Interviewer: The target is the molybdopterin synthase sulfur carrier subunit from Simkania: MIKQIHIIYYALLRQERGVPEETVEFEKNTVRELFNMLKALHSFRLSESQIKVAVNSKVATWDTLLSEGDSVIFIPPVAGG

The starting binder is an antibody Fv: VH: QVQLQQSGPELVRPGASVKMSCKASGYTFTTYQIHWVKQRPGQALEWIGMIIFYLDKTTLNQKFRGKATLNVDKSSNTAYMQLSSLTSEDSAVYYCARLEIRRSYWGQGTTLTVSS VL: DIQMTQSPASLSASVGETVTITCRASENIGNLLTWYQQKQGKSPQLLVYNANKLAEGVPSRFSGSGSGTQFSLKINSLQPEDFGGYFCQHRHNGLRTFGGGTKLEVK

Computed backbone of the complex, before any changes:
């Protein structure tokens, strides 16, 4: 199932991606799978263990299932980098 | 700035094929998608399909299976659509577009006229 | 297959009037409805996403409403530049479906 996901990047991820937000076509299911796709596409250096995630403005887990139109926020550490 | 520049007008005979192009600039082409949309004069928009560069995936409206073939050339940041077995029903303006949740970017359209 | 039925097919109005265009989905689509504007001889432009959210740069005289199966686009105090075509669109499983369109013409 191909769905559109809205993505918001902060801190180092925003810098590495080069845009603060985007829409992607995504055919898998979990936040983890989404991040792994983006990490491969953009060569993100952070791992999931260093990042917190939110879906539709609510704290989420890496196993959260995504639906069409969901908004996902990746929140890396604020200090250091 | 995001720009989609389409190839020029085409005048072709019935039964032929045509290939039209959509060149992207102002963004990293490889992380997005391109849609194709048909519009006959005075008529509604009709979605043909999309090609998702980073998934190596094409999705077509069933109505256009066997009619439209979508391809991309990564090195030139250009998407292509080929239409085969042309009839007068294929005479239309064809748009390429990047369709997102909150915004869209459209080419200027390519006019195809199928005439004997 | 989800079908999008748009009405009216055409509409005549004067500058300064308020008009409403409707779009009906054959099934519950939640808020997954987009409105496009297409001026004569131009490419479409996105007006409203997620049923009721204005795209960047769209004047506040435009508003979208509805959820489920019934949706409306309202244009308050029509301006000369508002005449043209309006299309709703739904997306599902990577597929896109446009409504039949509404032609908004000057009276």

Where do they meet?

Designer: Mainly along the target's strands, at Gln4, His6, Glu21, Thr23 and Glu25. Its loops add Met1, Ile2, Glu27 and Glu68, and its helices Arg17, Met37 and Leu41. Every structure and binding effect here is computed, not measured. Binder residues carry VH or VL, numbered sequentially along each chain; unlabelled residues are the target's.

Interviewer: Take VH T31A+Q33T, in CDR-H1. The threonine hydrogen-bonds to Arg17 and touches His42; the glutamine rests against Glu25. Is this likely to strengthen binding?

Designer: Yes, likely, and both substitutions are kept. The alanine only grazes the target, the new threonine still meets Glu25, and VH Ile101 gains Ile5. Smaller side chains may let the loops settle better, though neither earns credit alone.

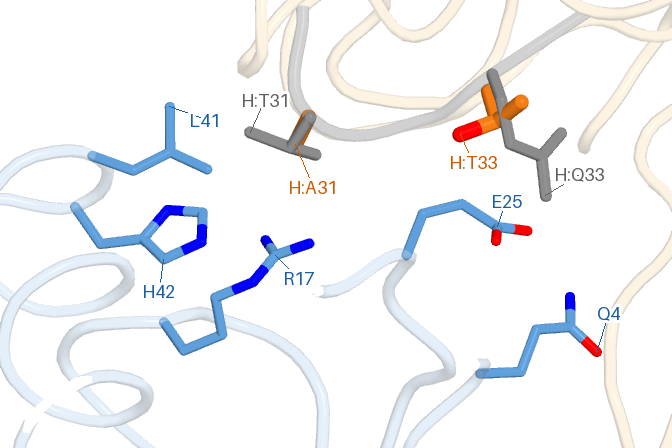
VH T31A+Q33T near Arg17, Glu25 and His42, with old side chains gray, new ones orange and target residues blue. Throughout, dashed lines are the polar contacts of just the one model drawn; the text goes by what most predictions agree on, which may be fewer bonds.

Interviewer: VH Lys57 pairs with Glu27 and touches Ile2; VL Asn93 touches Met1 and hydrogen-bonds to Ile2's backbone. Would ordering VH K57N + VL N93V give me a better binder?

Designer: No, a far worse one is predicted. Both new residues touch Ile2, but the salt bridge and hydrogen bond disappear. Nonpolar contact apparently cannot replace them.

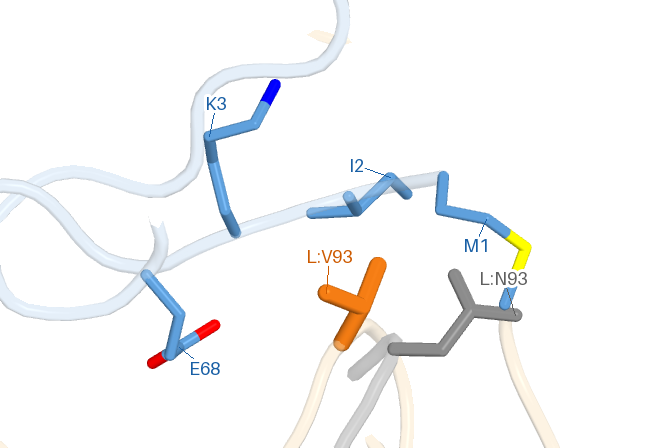
VL N93V beside target Met1 and Ile2.

Interviewer: VH Tyr32 hydrogen-bonds to Arg17, and VH Ile52 lies against Glu25. After VH Y32W+I52M, does the antibody bind more or less avidly?

Designer: Less avidly, by prediction. Methionine keeps the Glu25 contact, but tryptophan, lacking tyrosine's hydroxyl, loses Arg17. New polar contacts form elsewhere, so the contacts only partly explain the decline.

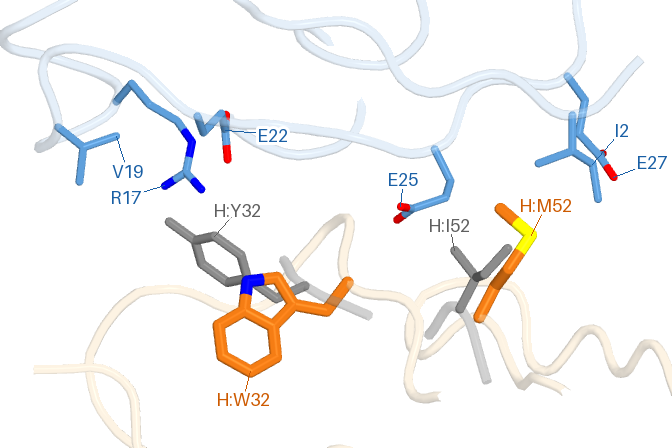
VH Y32W+I52M with target Arg17, Glu22 and Glu25.

Interviewer: In CDR-H2, VH Tyr54 bonds to Glu25's backbone and touches Met37 and Leu41. In CDR-H3, VH Arg102 hydrogen-bonds to His6. Is VH Y54N+R102L deleterious?

Designer: No, it is predicted to be advantageous, and becomes the best design so far. Asparagine keeps the backbone bond and Leu41, while leucine lies against His6. VH Thr33 gains a hydrogen bond to Glu25, and VL Arg96 one to Gln4. Trimming two long side chains may help these others engage.

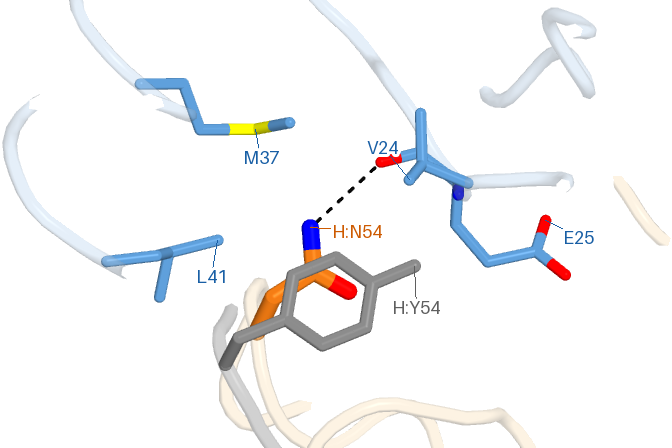
VH Y54N near target Glu25, Met37 and Leu41.

Interviewer: In CDR-H3, VH Glu100 touches Thr23 and VH Arg103 forms a salt bridge with Glu21. Is VH E100L+R103N likely to strengthen binding?

Designer: No, it probably weakens it greatly. Leucine still meets Thr23, but asparagine finds no lasting partner. The pose shifts and VH Ile101 loses Ile5 and His6, suggesting that one or both charged residues help position the loop.

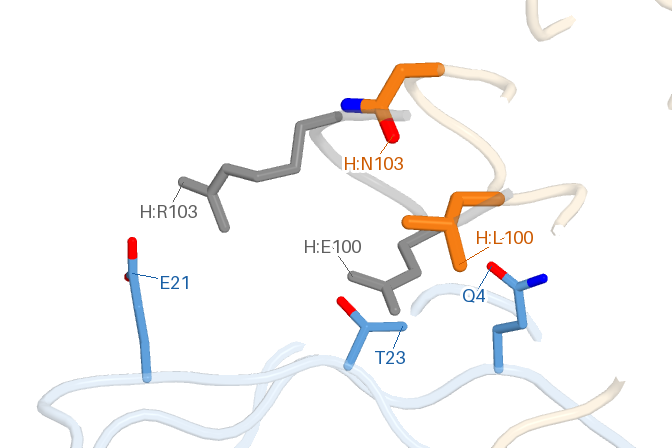
VH E100L+R103N with target Glu21 and Thr23.

Interviewer: VH K57N+E100Q replaces the lysine paired with Glu27 and the glutamate against Thr23. Would ordering it give me a better binder?

Designer: No, expect a much worse one. No reliable bound arrangement emerges, so there are no contacts to read. Both steps that remove VH Lys57 fare badly, hinting that its salt bridge matters.

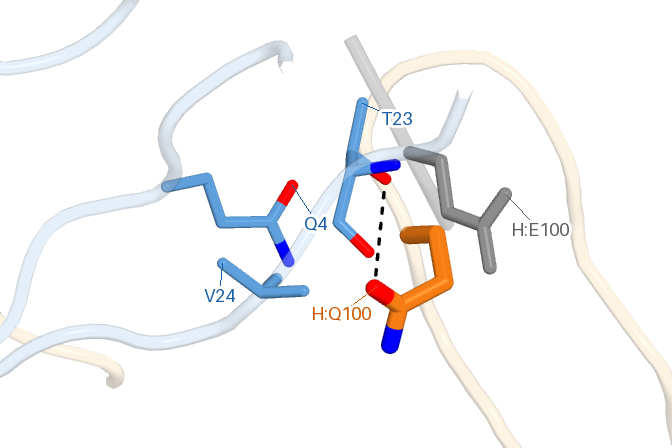
VH E100Q near target Gln4 and Thr23.

Interviewer: VH Thr33 hydrogen-bonds to Glu25, and VH Leu102 touches His6. After VH T33V+L102F, is binding more or less avid?

Designer: Far less avid, as modelled. Phenylalanine reaches His6, Glu21 and Glu22, while VH Arg103 loses its salt bridge. Valine resembles threonine in shape but cannot hydrogen-bond, so it may cover Glu25's carboxylate without satisfying it.

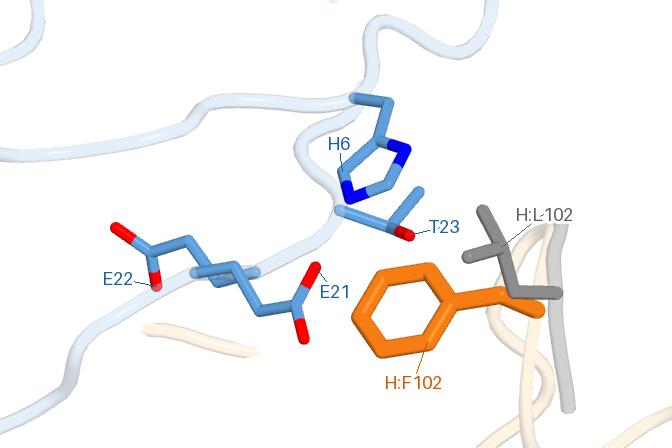
VH L102F with target His6, Glu21 and Glu22.

Interviewer: VH Asn54 holds Glu25's backbone and touches Leu41. In CDR-L3, VL Arg91 bonds to Gln4 and pairs with Glu68. Is VH N54Y + VL R91M deleterious?

Designer: Yes, deleterious in the prediction. Tyrosine covers more surface, including Val24 and Met37, but VH Thr33 loses Glu25, and methionine merely touches Gln4. The lost polar bonds plausibly outweigh the added contacts.

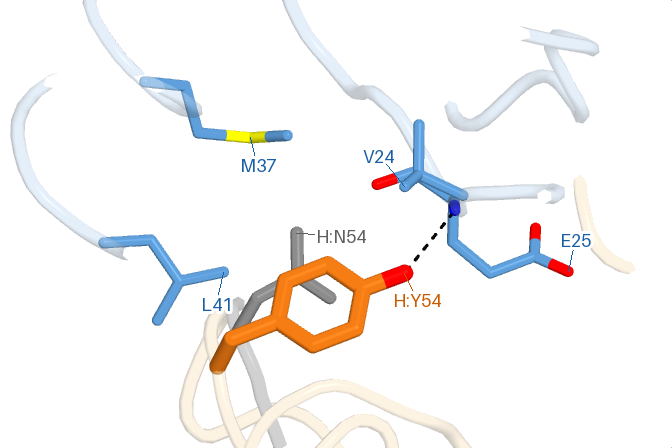
VH N54Y among target Val24, Glu25, Met37 and Leu41.

Interviewer: VH Leu99 bonds to Gln4 through its backbone, and VH Leu102 rests on His6. Is VH L99F+L102P likely to strengthen binding?

Designer: No, it probably weakens it sharply. Phenylalanine keeps the backbone bond and adds nothing. Proline leaves His6, only brushing Glu21, and VH Thr33 loses its hydrogen bond. Proline's constrained backbone may suit this loop poorly.

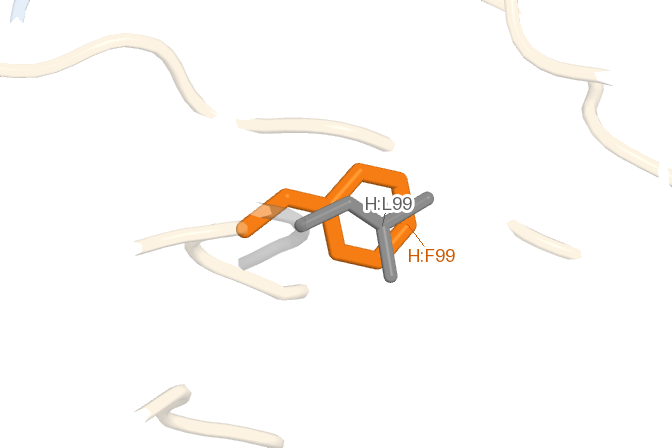
VH L99F, with no target residue near enough to draw.

Interviewer: VH Thr28, in CDR-H1, has no stable contact, while VH Leu102 touches His6. Would ordering VH T28E+L102F give me a better binder?

Designer: Yes, a better one is predicted, and both substitutions carry forward. Glutamate forms a salt bridge with Arg17, while VH Tyr32 moves to Glu22. Phenylalanine spans His6, Glu21 and Glu22, and VH Glu100 gains hydrogen bonds to Thr23, though VH Arg103 loses its salt bridge. The same phenylalanine fares badly alongside VH T33V, so the partner substitution seems decisive: the valine hurts, the new charge pair helps, or both.

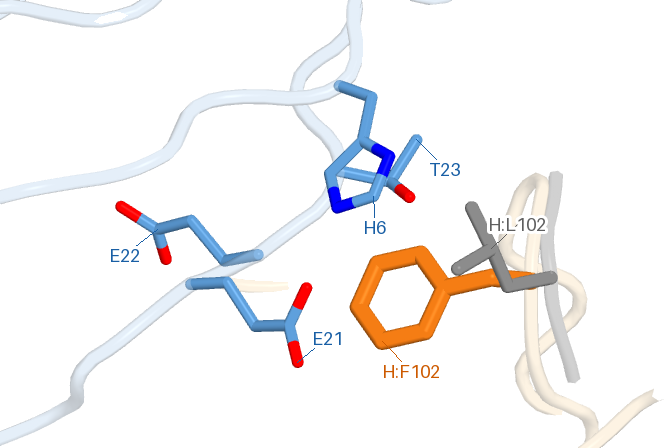
VH L102F beside target His6, Glu21, Glu22 and Thr23.

Interviewer: VH Ile101 touches Gln4, Ile5, His6, Thr23 and Gly69, and its backbone bonds to Thr23. VL Arg91 holds Gln4 and Glu68. After VH I101W + VL R91Y, is binding more or less avid?

Designer: Much less avid, the prediction suggests. Tryptophan reaches Ser71 but gives up Gln4, Ile5 and the backbone bond. Tyrosine touches the arginine's partners without bonding to either. Excess bulk and lost charge could both contribute.

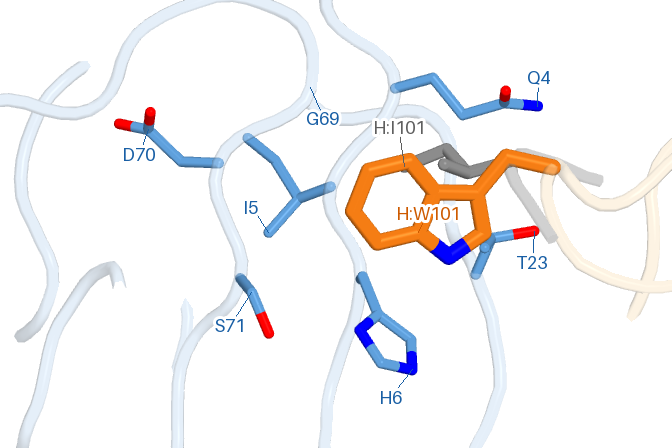
VH I101W among target Gln4, His6, Thr23 and Ser71.

Interviewer: VH Asn54 bonds to Glu25's backbone, and VH Glu100 to Thr23's backbone and side chain. Is VH N54Q+E100R deleterious?

Designer: Yes, severely, by prediction. Glutamine keeps Leu41 but loses the Glu25 bond, perhaps through its extra length. Arginine pairs with Glu21 and still bonds to Thr23's side chain, yet releases its backbone. A new salt bridge seems poor compensation for two bonds to the target's main chain.

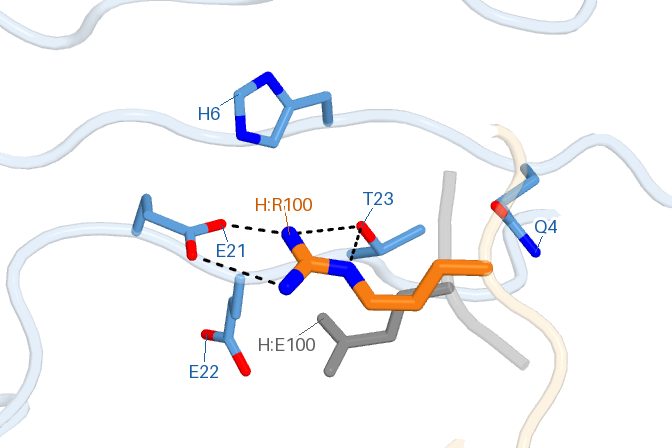
VH E100R near target Glu21 and Thr23.

Interviewer: VH E100L+F102Y changes that Thr23-bound glutamate and the ring lying across His6, Glu21 and Glu22. Is it likely to strengthen binding?

Designer: No, it probably weakens it greatly. Leucine touches Thr23 without hydrogen bonds. Tyrosine supplies one and keeps His6, but leaves Glu21 and Glu22, while VH Tyr32 and VH Thr33 lose their bonds. The polar network appears to loosen.

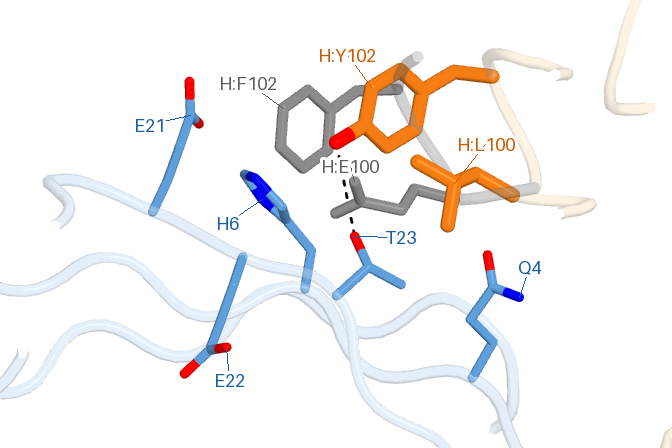
VH E100L+F102Y with target His6, Glu22 and Thr23.

Interviewer: VH T33K+F102Y alters the same ring on His6, plus the threonine bonded to Glu25. Would ordering it give me a better binder?

Designer: No, a far worse one is expected, with no dependable pose. Lysine could complement Glu25's charge but may be too long for the space; without contacts, that remains a guess.

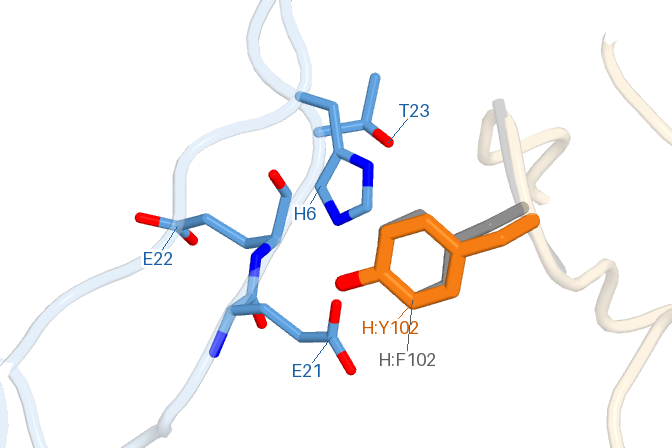
VH F102Y laid onto the earlier design's pose, near target His6, Glu21 and Glu22.

Interviewer: VH Ile52 touches Ile2 and Glu25, and VH Glu100 hydrogen-bonds to Thr23. After VH I52L+E100D, is binding more or less avid?

Designer: Far less avid, as computed. Leucine keeps both contacts. Aspartate retains the charge but loses the Thr23 bonds, and VH Arg103 releases Glu21's backbone. Aspartate is one methylene shorter, so charge without reach seems insufficient.

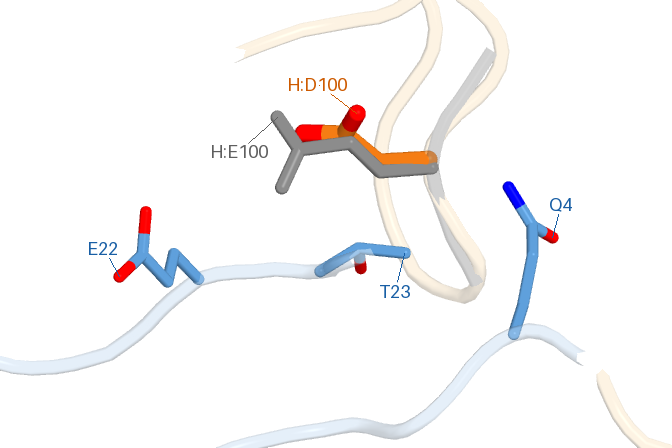
VH E100D near target Glu22 and Thr23.

Interviewer: VH Ile101 sits among Gln4, Ile5, His6, Thr23 and Gly69, while VL Asn50, in CDR-L2, just grazes Gly69. Is VH I101P + VL N50I deleterious?

Designer: Yes, it is predicted to be deleterious. Proline retains only Gln4 and has no backbone NH to donate, and the new VL isoleucine finds no steady partner. Losing that central packing and the bond to Thr23 is the likelier cause.

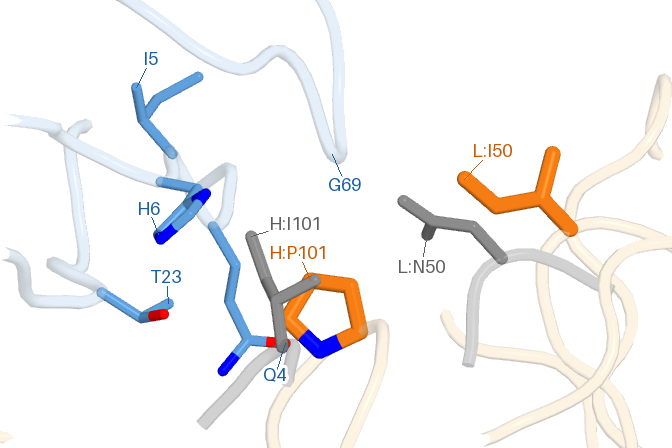
VH I101P + VL N50I with target Gln4, His6, Thr23 and Gly69.

Interviewer: VH Thr33 bonds to Glu25, and VL His92 lies against Met1. Is VH T33K + VL H92L likely to strengthen binding?

Designer: No, it probably weakens it drastically, and the antibody cannot be placed with confidence. Both steps containing this lysine end that way, which casts suspicion on it without isolating it.

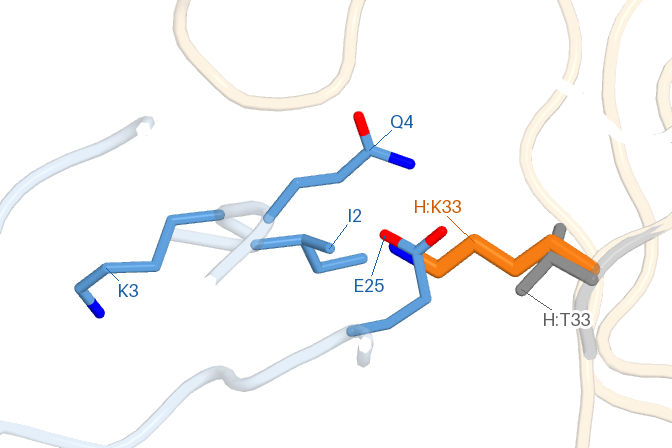
VH T33K laid onto the earlier design's pose, near target Ile2, Gln4 and Glu25.

Interviewer: Which design is best overall?

Designer: The one carrying VH T28E+T31A+Q33T+Y54N+R102F, with VL unchanged. It is predicted to be far better than the start, with a confidently modelled interface. Its sequence is: VH: QVQLQQSGPELVRPGASVKMSCKASGYEFTAYTIHWVKQRPGQALEWIGMIIFNLDKTTLNQKFRGKATLNVDKSSNTAYMQLSSLTSEDSAVYYCARLEIFRSYWGQGTTLTVSS VL: DIQMTQSPASLSASVGETVTITCRASENIGNLLTWYQQKQGKSPQLLVYNANKLAEGVPSRFSGSGSGTQFSLKINSLQPEDFGGYFCQHRHNGLRTFGGGTKLEVK

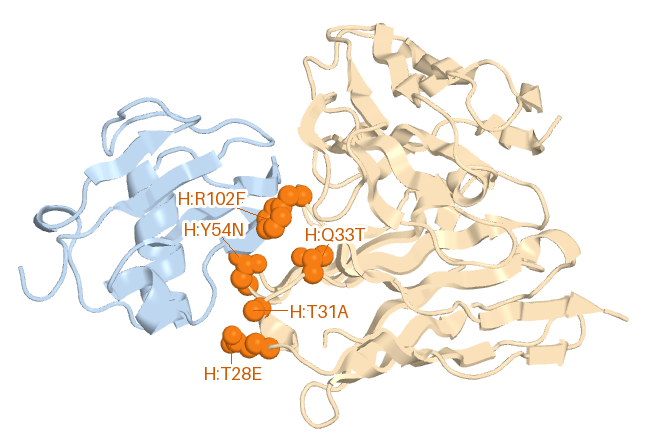
The whole final complex, target pale blue and binder pale orange, with side chains that differ from the start as orange spheres.

Interviewer: What does this target want from a binder?

Designer: The predictions favor a CDR-H3 fitted closely to the strands: glutamate at VH 100 to hydrogen-bond with Thr23, isoleucine at VH 101 to pack among Gln4, His6 and Thr23, and phenylalanine at VH 102 across His6, Glu21 and Glu22. Around Glu25 they favor compact polar residues, VH Thr33 for its side chain and VH Asn54 for its backbone. Complementary charges surround this center, VH Glu28 with Arg17, VH Lys57 with Glu27 and VL Arg91 with Glu68, while VL Asn93 holds Ile2's backbone.

They disfavor trading those polar bonds for nonpolar contact, putting proline into CDR-H3, enlarging VH 101 and placing lysine at VH 33. Every step replacing VH Glu100 fares far worse, even with aspartate. Because the substitutions come in pairs, these preferences for single positions remain inferences.